# Substitutions in a minibinder against a Pseudomonas DUF1493 family protein

The target was a DUF1493 family protein from Pseudomonas.

Target sequence: MSRFLSSAELHGVLGDLVKDPEMDLNGICVRLQLDLRDLLNQLALAMARFFSEGAWDFHDCDYVMNILFSDIVDLSMHADMPEPAFSIYLAFDAGEYWHRGDTKDECPWEKWTRPDIERILREVGSSAAATAIHQA

Starting binder sequence: MTEEQRAFLRTRRIKTALLVAMMLANLARKARTSPDMTPEEIAREYQELLEFEQDKLRDIDEYGERWQ

Modelled complex:
């Protein structure tokens, strides 16, 4: 987390990913001076926040997370799991279908995705606050 | 069951296999490289992974049987 993307940079990358889902993120990492772990984590956190705030619907956020999945897998084969990107991916994945005991009246992403996303965002916020205290 | 539903279930099974493989590889790496991880913690994480896998597979099987 050494460099945060600006809003313009973030939306530019998201737009590029949606237009070219198979693009190589390594080139983006070089251009923006980020490592892949940081890029994946910032993109995933954006999806979590956009979903939580209602700025993007489930399907748009889930589509991006599914684009990122192969890069999350590739990174995880030779380094630690990128978190919170992996946990955010799992949260969106759980909302793609009905689980045991669900009824057709229940919305999978409202039942399974939203609570996990809210928990993850709270945990990230608590960690950031703890870091700020240590730096003060 | 439609071809679209069959393709969906096949995709879910493949994703489950990839997730479990990735989680196992990650656990193995942590077990080799983390001086703080005890055998008890490794066993607990492994058990949680097995439960995750079984829950996913049961959901896939029941979706194929119940929503048709």
């Amino acid at each position: 987390m050494s460099r945060f993307l600006s809003s313009a940079e973030l939306h530019g990358v998201l737009g590029d990913l949606v237009k070219d889902p198979e693009m190589d993120l390594n080139g983006i990492c070089v251009r923006l001076q980020l490592d892949l772990r940081d890029l994946l984590n910032q993109l995933a956190l954006a999806m979590a926040r956009f979903f939580s705030e209602g700025a993007w619907d489930f399907h748009d956020c889930d589509y991006v997370m599914n684009i990122l999945f192969s890069d999350i897998v590739d990174l995880s084969m030779h380094a630690d799991m990128p978190e919170p990107a992996f946990s955010i991916y799992l949260a969106f994945d759980a909302g793609e279908y009905w689980h045991r005991g669900d009824t057709k009246d229940e919305c999978p992403w409202e039942k399974w995705t939203r609570p996990d996303i809210e928990r993850i965002l709270r945990e990230v916020g608590s960690s950031a606050a703890a870091t700020a205290i240590h730096q003060a | 069951m439609t071809e679209e539903q069959r393709a969906f279930l096949r995709t879910r099974r493949i994703k489950t296999a990839l997730l479990v493989a990735m989680m196992l590889a990650n656990l193995a790496r942590k077990a080799r490289t983390s001086p703080d991880m005890t055998p008890e913690e490794i066993a607990r994480e492994y058990q949680e992974l097995l439960e995750f896998e079984q829950d996913k597979l049961r959901d896939i099987d029941e979706y194929g049987e119940r929503w048709q």

All structures and outcomes reported here were computed, and none was tested experimentally.

1. The first candidate carried R58L, in the binder's second helix. R58 had rested against target R100, placing two positive charges close together. Incorporating R58L was predicted to boost affinity, and the candidate became the incumbent. Leucine still packed against R100, so it probably preserved the contact while relieving the repulsion. Elsewhere, binder F52 came into contact with target L90, and binder M22 left target I72.

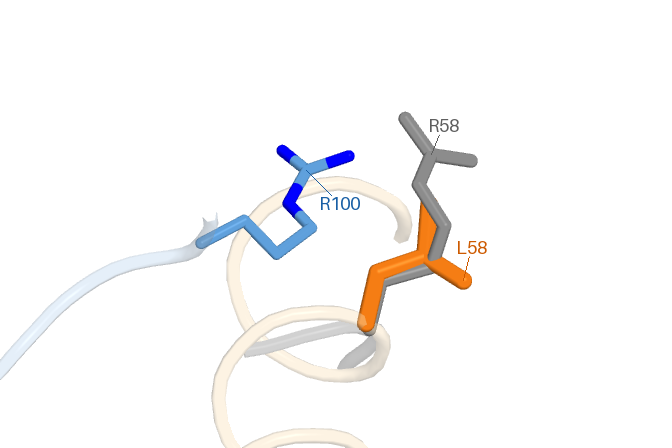
R58L is shown beside target R100, with the old side chain in gray, the new one in orange and the target residue in blue. Here and below, any dashes link polar atoms that lie close in one sampled model; the text follows the consensus of the predictions, so the two can differ.

2. E62R reversed the charge of a second-helix glutamate that also lay against target R100. Evaluation suggested essentially unchanged binding, and the incumbent was retained. Arginine packed against R100 as glutamate had, which implied that charge mattered little here. Binder R29 gained hydrogen bonds to the backbone of target S76 and M77, while binder W67 lost contact with target K104.

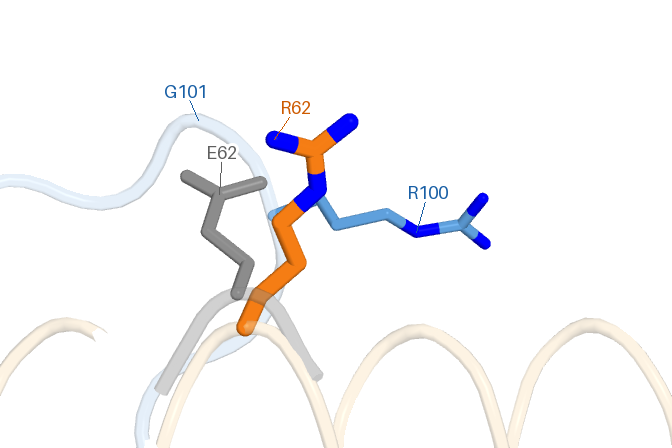
E62R is shown with target R100 and G101.

3. K56E replaced a second-helix lysine that formed a salt bridge with target D93 and a hydrogen bond with target Y97. The predicted call was worse binding, and K56 stayed. Glutamate kept the hydrogen bond but set a negative charge beside D93, and binder F52 separated from target L90. Turning an attraction into a repulsion was the likely cost.

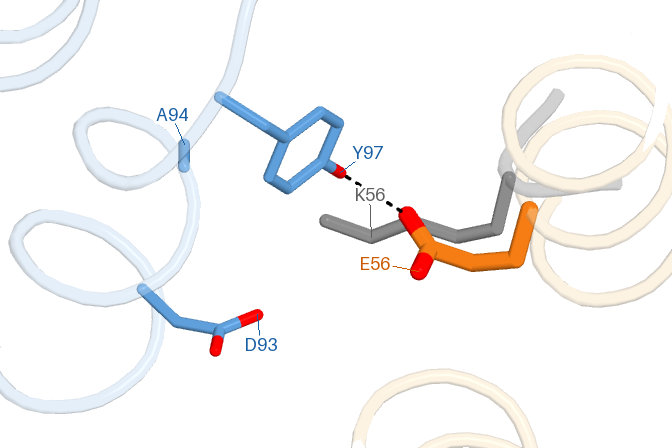
K56E is shown with target D93, A94 and Y97.

4. K56L put a hydrophobic side chain in place of the same lysine, the partner of target D93 and Y97. Against the incumbent, this variant was predicted to bind more weakly and was dropped. Leucine only grazed Y97, and binder F52 and W67 lost their respective contacts with target L90 and K104. Since leucine brought no repelling charge, losing the lysine's interactions appeared to be costly in itself.

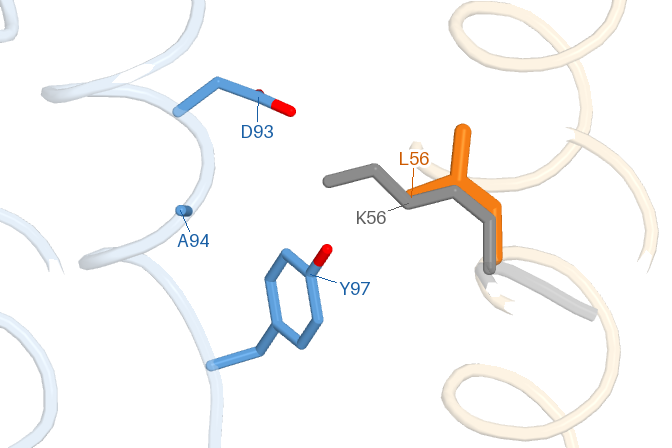
K56L is shown with target D93, A94 and Y97.

5. D59A shortened a second-helix aspartate that packed against target Y97, H99 and R100, and held R100 through both a salt bridge and a hydrogen bond to its backbone. Incorporating D59A was predicted to reduce affinity sharply, and D59 was kept. The binder could no longer be placed reliably on the target, so no new contacts could be assigned. Alanine can make neither polar interaction with its side chain, suggesting that the aspartate anchored the binder to this target loop.

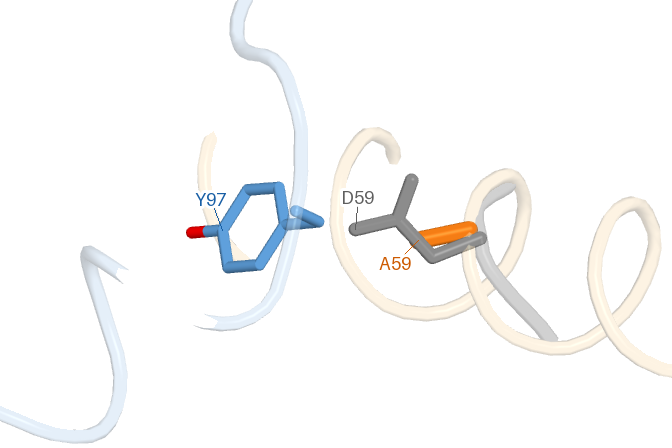
D59A is shown with target Y97, with the old binder superimposed on the new pose.

6. D55Q exchanged another second-helix aspartate, also salt-bridged to target R100, for a neutral amide. Evaluation suggested poorer binding, and the incumbent stood. Glutamine found no stable partner, and R100 also lost its packing with binder L58 and its salt bridge with binder D59. D55 may therefore have held the flexible arginine where its neighbours could engage it.

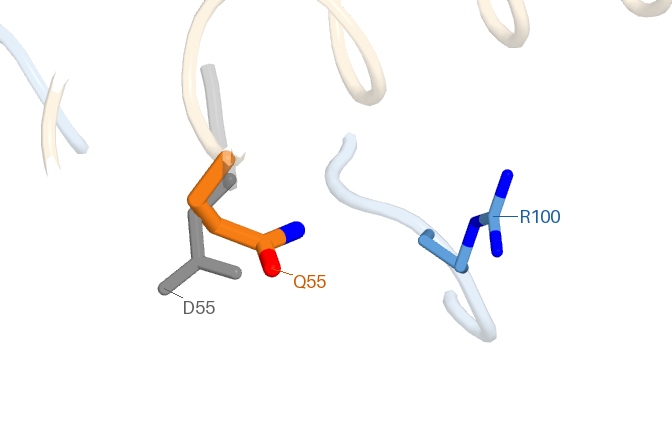
D55Q is shown with target R100.

7. D55Y replaced the same aspartate, and its ionic pairing with target R100, with an aromatic side chain. The computed call was no clear difference, so D55 remained. Tyrosine packed against R100, binder M22 regained target I72, and binder N26 lost a hydrogen bond to the backbone of target A79. Taken with D55Q, this suggested that position 55 needed to engage R100, and that a ring could do so about as well as a charge.

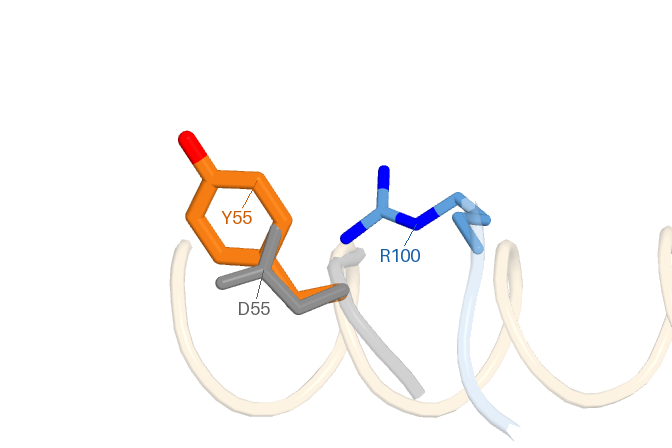
D55Y is shown with target R100.

8. N26T altered a first-helix asparagine that packed against target M81 and hydrogen-bonded to the backbone of target S76 and A79. The variant and the incumbent were predicted to bind about equally, and N26 was retained. Threonine only brushed S76 and M81, and the salt bridges from binder R29 to target D80 and from binder K56 to target D93 disappeared. New hydrogen bonds from R29 to the backbone of target S76 and M77 may have compensated.

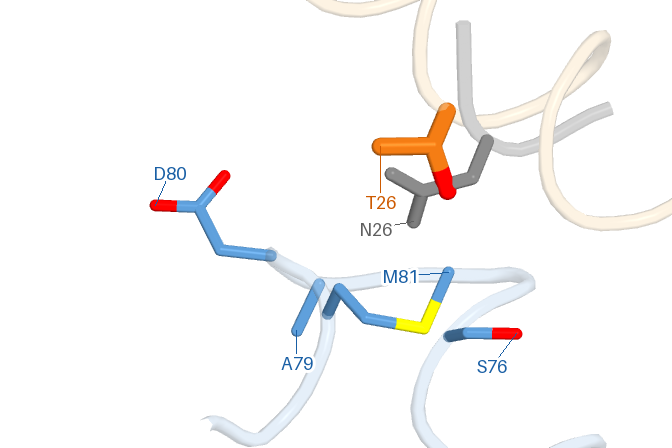
N26T is shown with target S76, A79, D80 and M81.

9. K30I changed a first-helix lysine that had no persistent contact with the target. Incorporating it was predicted to reduce affinity greatly, and it was discarded. No dependable bound arrangement emerged, and the contacts did not explain why. A hydrophobic, beta-branched residue might have disturbed the binder's own fold, although this remained conjecture.

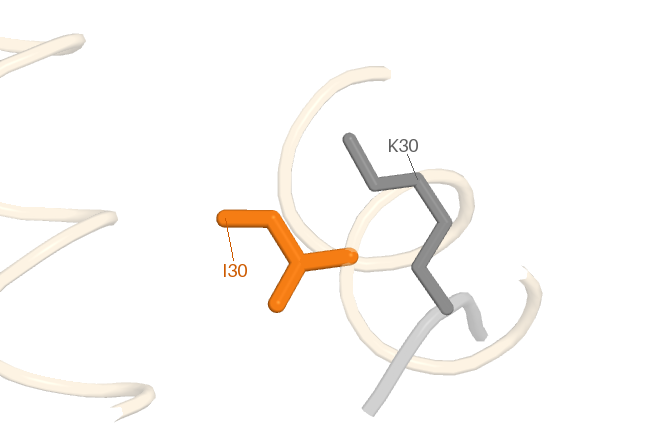
K30I is shown with the old binder superimposed on the new pose and no target residue near enough to draw.

10. Y63S removed a second-helix aromatic ring that made only glancing contact with target W98. Evaluation suggested much the same binding, and the incumbent was kept. Serine hydrogen-bonded to the W98 backbone, binder R66 packed against W98, and binder D59 gained a hydrogen bond to target H99, while binder W67 left target K104. The added polar contacts may have done little more than replace bonds to water.

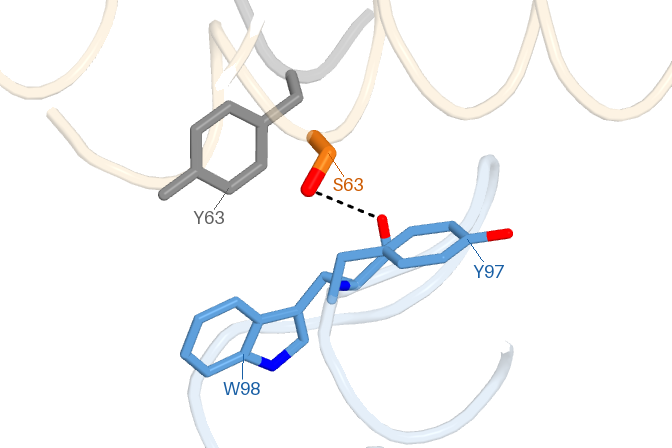
Y63S is shown with target Y97 and W98.

11. M23L replaced a first-helix methionine that lay against target F86. The predicted call was no appreciable difference, and M23 stayed. Leucine met the same ring, which suggested that either hydrophobic side chain suited this spot. Binder F52 lost contact with target L90 at no evident cost, so that loss alone was unlikely to explain the results at binder position 56.

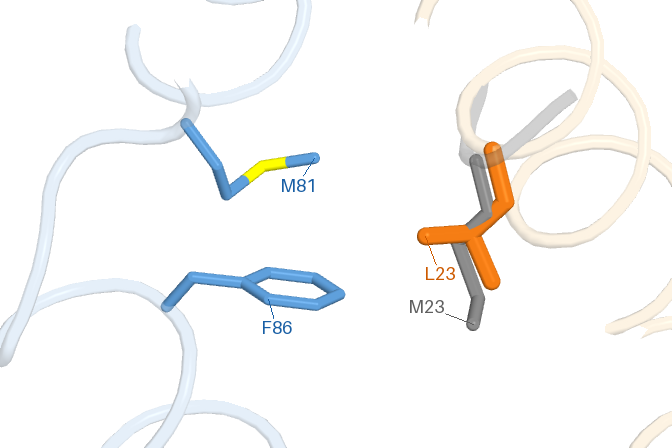
M23L is shown with target M81 and F86.

12. K56Y substituted tyrosine for the lysine that paired with target D93 and hydrogen-bonded to target Y97. Relative to the incumbent, the variant was predicted to bind more weakly and was set aside. The new ring packed against Y97 but reproduced neither polar interaction, and binder F52 again left target L90. Acidic, aliphatic and aromatic replacements had all fallen short, consistent with a preference for positive charge near D93.

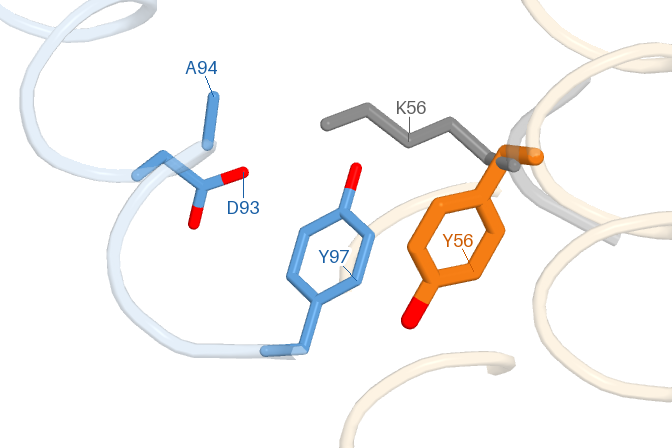
K56Y is shown with target D93, A94 and Y97.

13. E62D shortened the glutamate that rested against target R100 by one methylene group, preserving its charge. Incorporating E62D was predicted to raise affinity, and it joined R58L in the incumbent. Aspartate still packed against R100, and a hydrogen bond involving backbone appeared between binder D55 and R100. Because charge reversal here had been neutral, the gain more plausibly came from a shorter side chain letting the target loop settle against the helix.

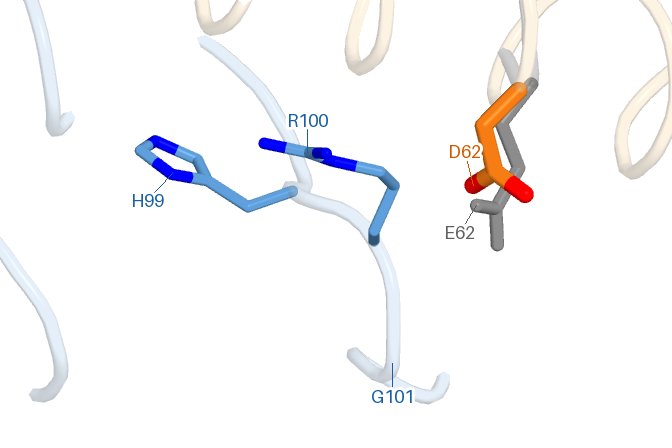
E62D is shown with target H99, R100 and G101.

14. R29Q neutralized a first-helix arginine that packed against target A79, hydrogen-bonded to its backbone and formed a salt bridge with target D80. Evaluation suggested roughly unchanged binding, and R29 was retained. Glutamine merely skimmed target S76, M77, H78 and A79. The arginine's interactions apparently contributed little overall, as is common for polar contacts that compete with solvent.

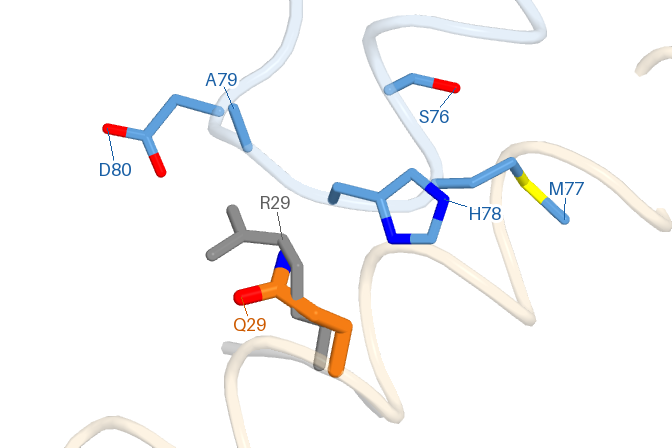
R29Q is shown with target S76, M77, H78, A79 and D80.

15. A25I enlarged a first-helix alanine that sat against target M77. The computed call was no real change, and the substitution was not adopted. Isoleucine contacted the same methionine, and no contacts changed elsewhere. The position seemed to have room for extra bulk but to offer it no new partner.

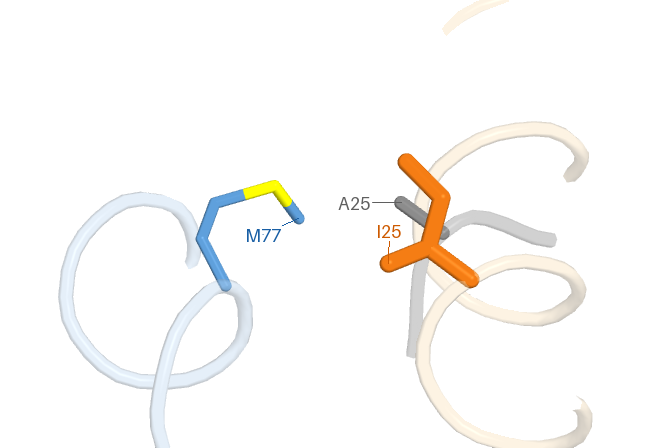
A25I is shown with target M77.

16. M22A trimmed a first-helix methionine that reached across a largely hydrophobic patch of target V73, S76, M77, M81 and F86. Compared with the incumbent, the variant was predicted to bind far more tightly, and M22A was carried forward with R58L/E62D. Alanine touched only F86, but binder K15 and L19 gained packing against target F69 and Y89, respectively. Binder N26 lost its hydrogen bonds to the target backbone, and binder R29 traded its salt bridge with target D80 for a hydrogen bond to the backbone of target S76. Despite its broad reach, methionine may have acted as a wedge that kept the helix from seating well.

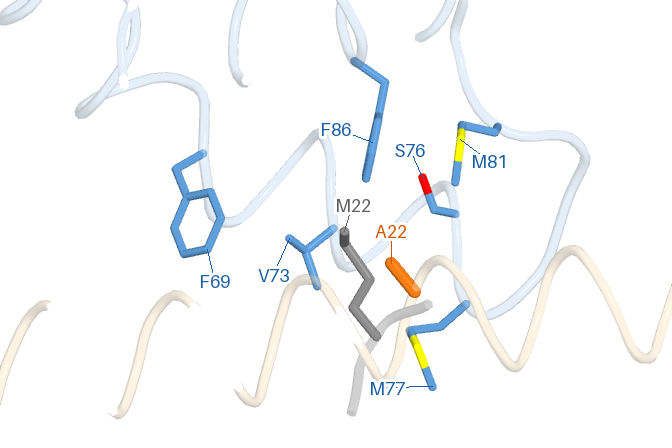
M22A is shown with target F69, V73, S76, M77, M81 and F86.

17. Y63L replaced the second-helix tyrosine, which had no lasting target contact in this incumbent. Incorporating Y63L was predicted to boost affinity, and the candidate became the incumbent. Leucine packed against target Y97, while binder W67 lost contact with target K104. Since serine had made no difference in an earlier background, the benefit probably came from the new hydrophobic contact rather than simply from removing the ring.

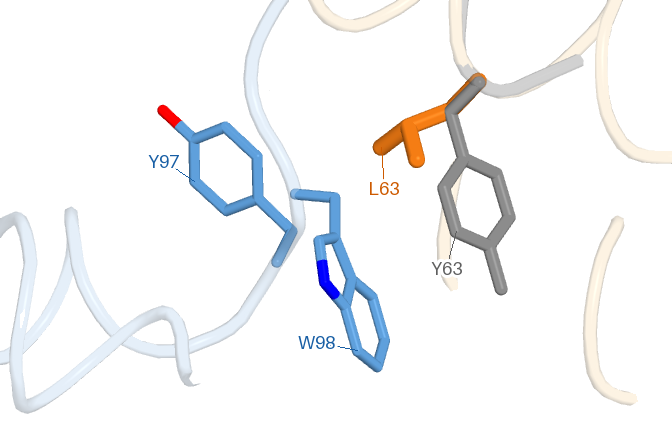
Y63L is shown with target Y97 and W98.

The best design overall carried M22A/R58L/E62D/Y63L. It was predicted to bind far better than the starting binder, and its interface was modelled with confidence.

Final binder sequence: MTEEQRAFLRTRRIKTALLVAAMLANLARKARTSPDMTPEEIAREYQELLEFEQDKLLDIDDLGERWQ

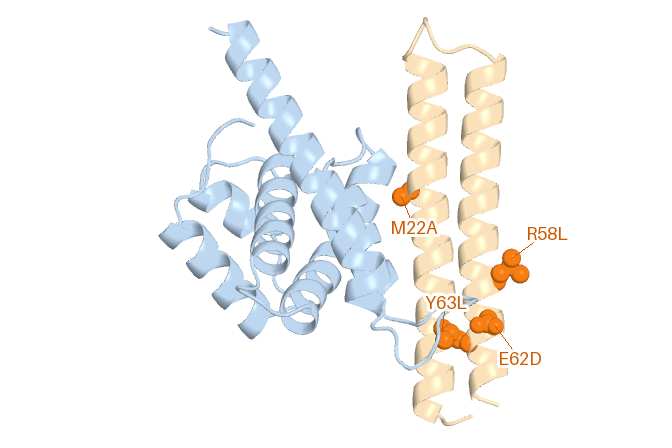
The whole final complex is shown with the target in pale blue, the binder in pale orange and the side chains that differ from the start as orange spheres.

Along the first helix, the predictions favored a hydrophobic face of modest bulk. Binder L18, L19 and M23 together covered target F69, F86, Y89 and L90, while binder A21 and A25 met target M77. The largest predicted gain came from a small side chain at binder position 22, whereas positions 23, 25, 26 and 29 tolerated the replacements tried. Binder R12 and K15 formed salt bridges with target D93 and E96, and binder F8 lay against target Y97. These three, like L18, L19 and A21, were never varied, so their roles were inferred from contacts alone.

Along the second helix, the predictions favored lysine at binder position 56, facing target D93, and leucine at 63, against target Y97. Around target R100, they favored a binder with aspartate at 59 as the apparent anchor, aspartate or tyrosine at 55, uncharged leucine at 58 and the short aspartate at 62. They disfavored arginine at 58, the bulk of methionine at 22, loss of the polar groups of K56 or D59, and a residue at 55 that let go of the target arginine. Isoleucine at binder position 30 was also strongly disfavored, even though the lysine it replaced had no stable hold on the target.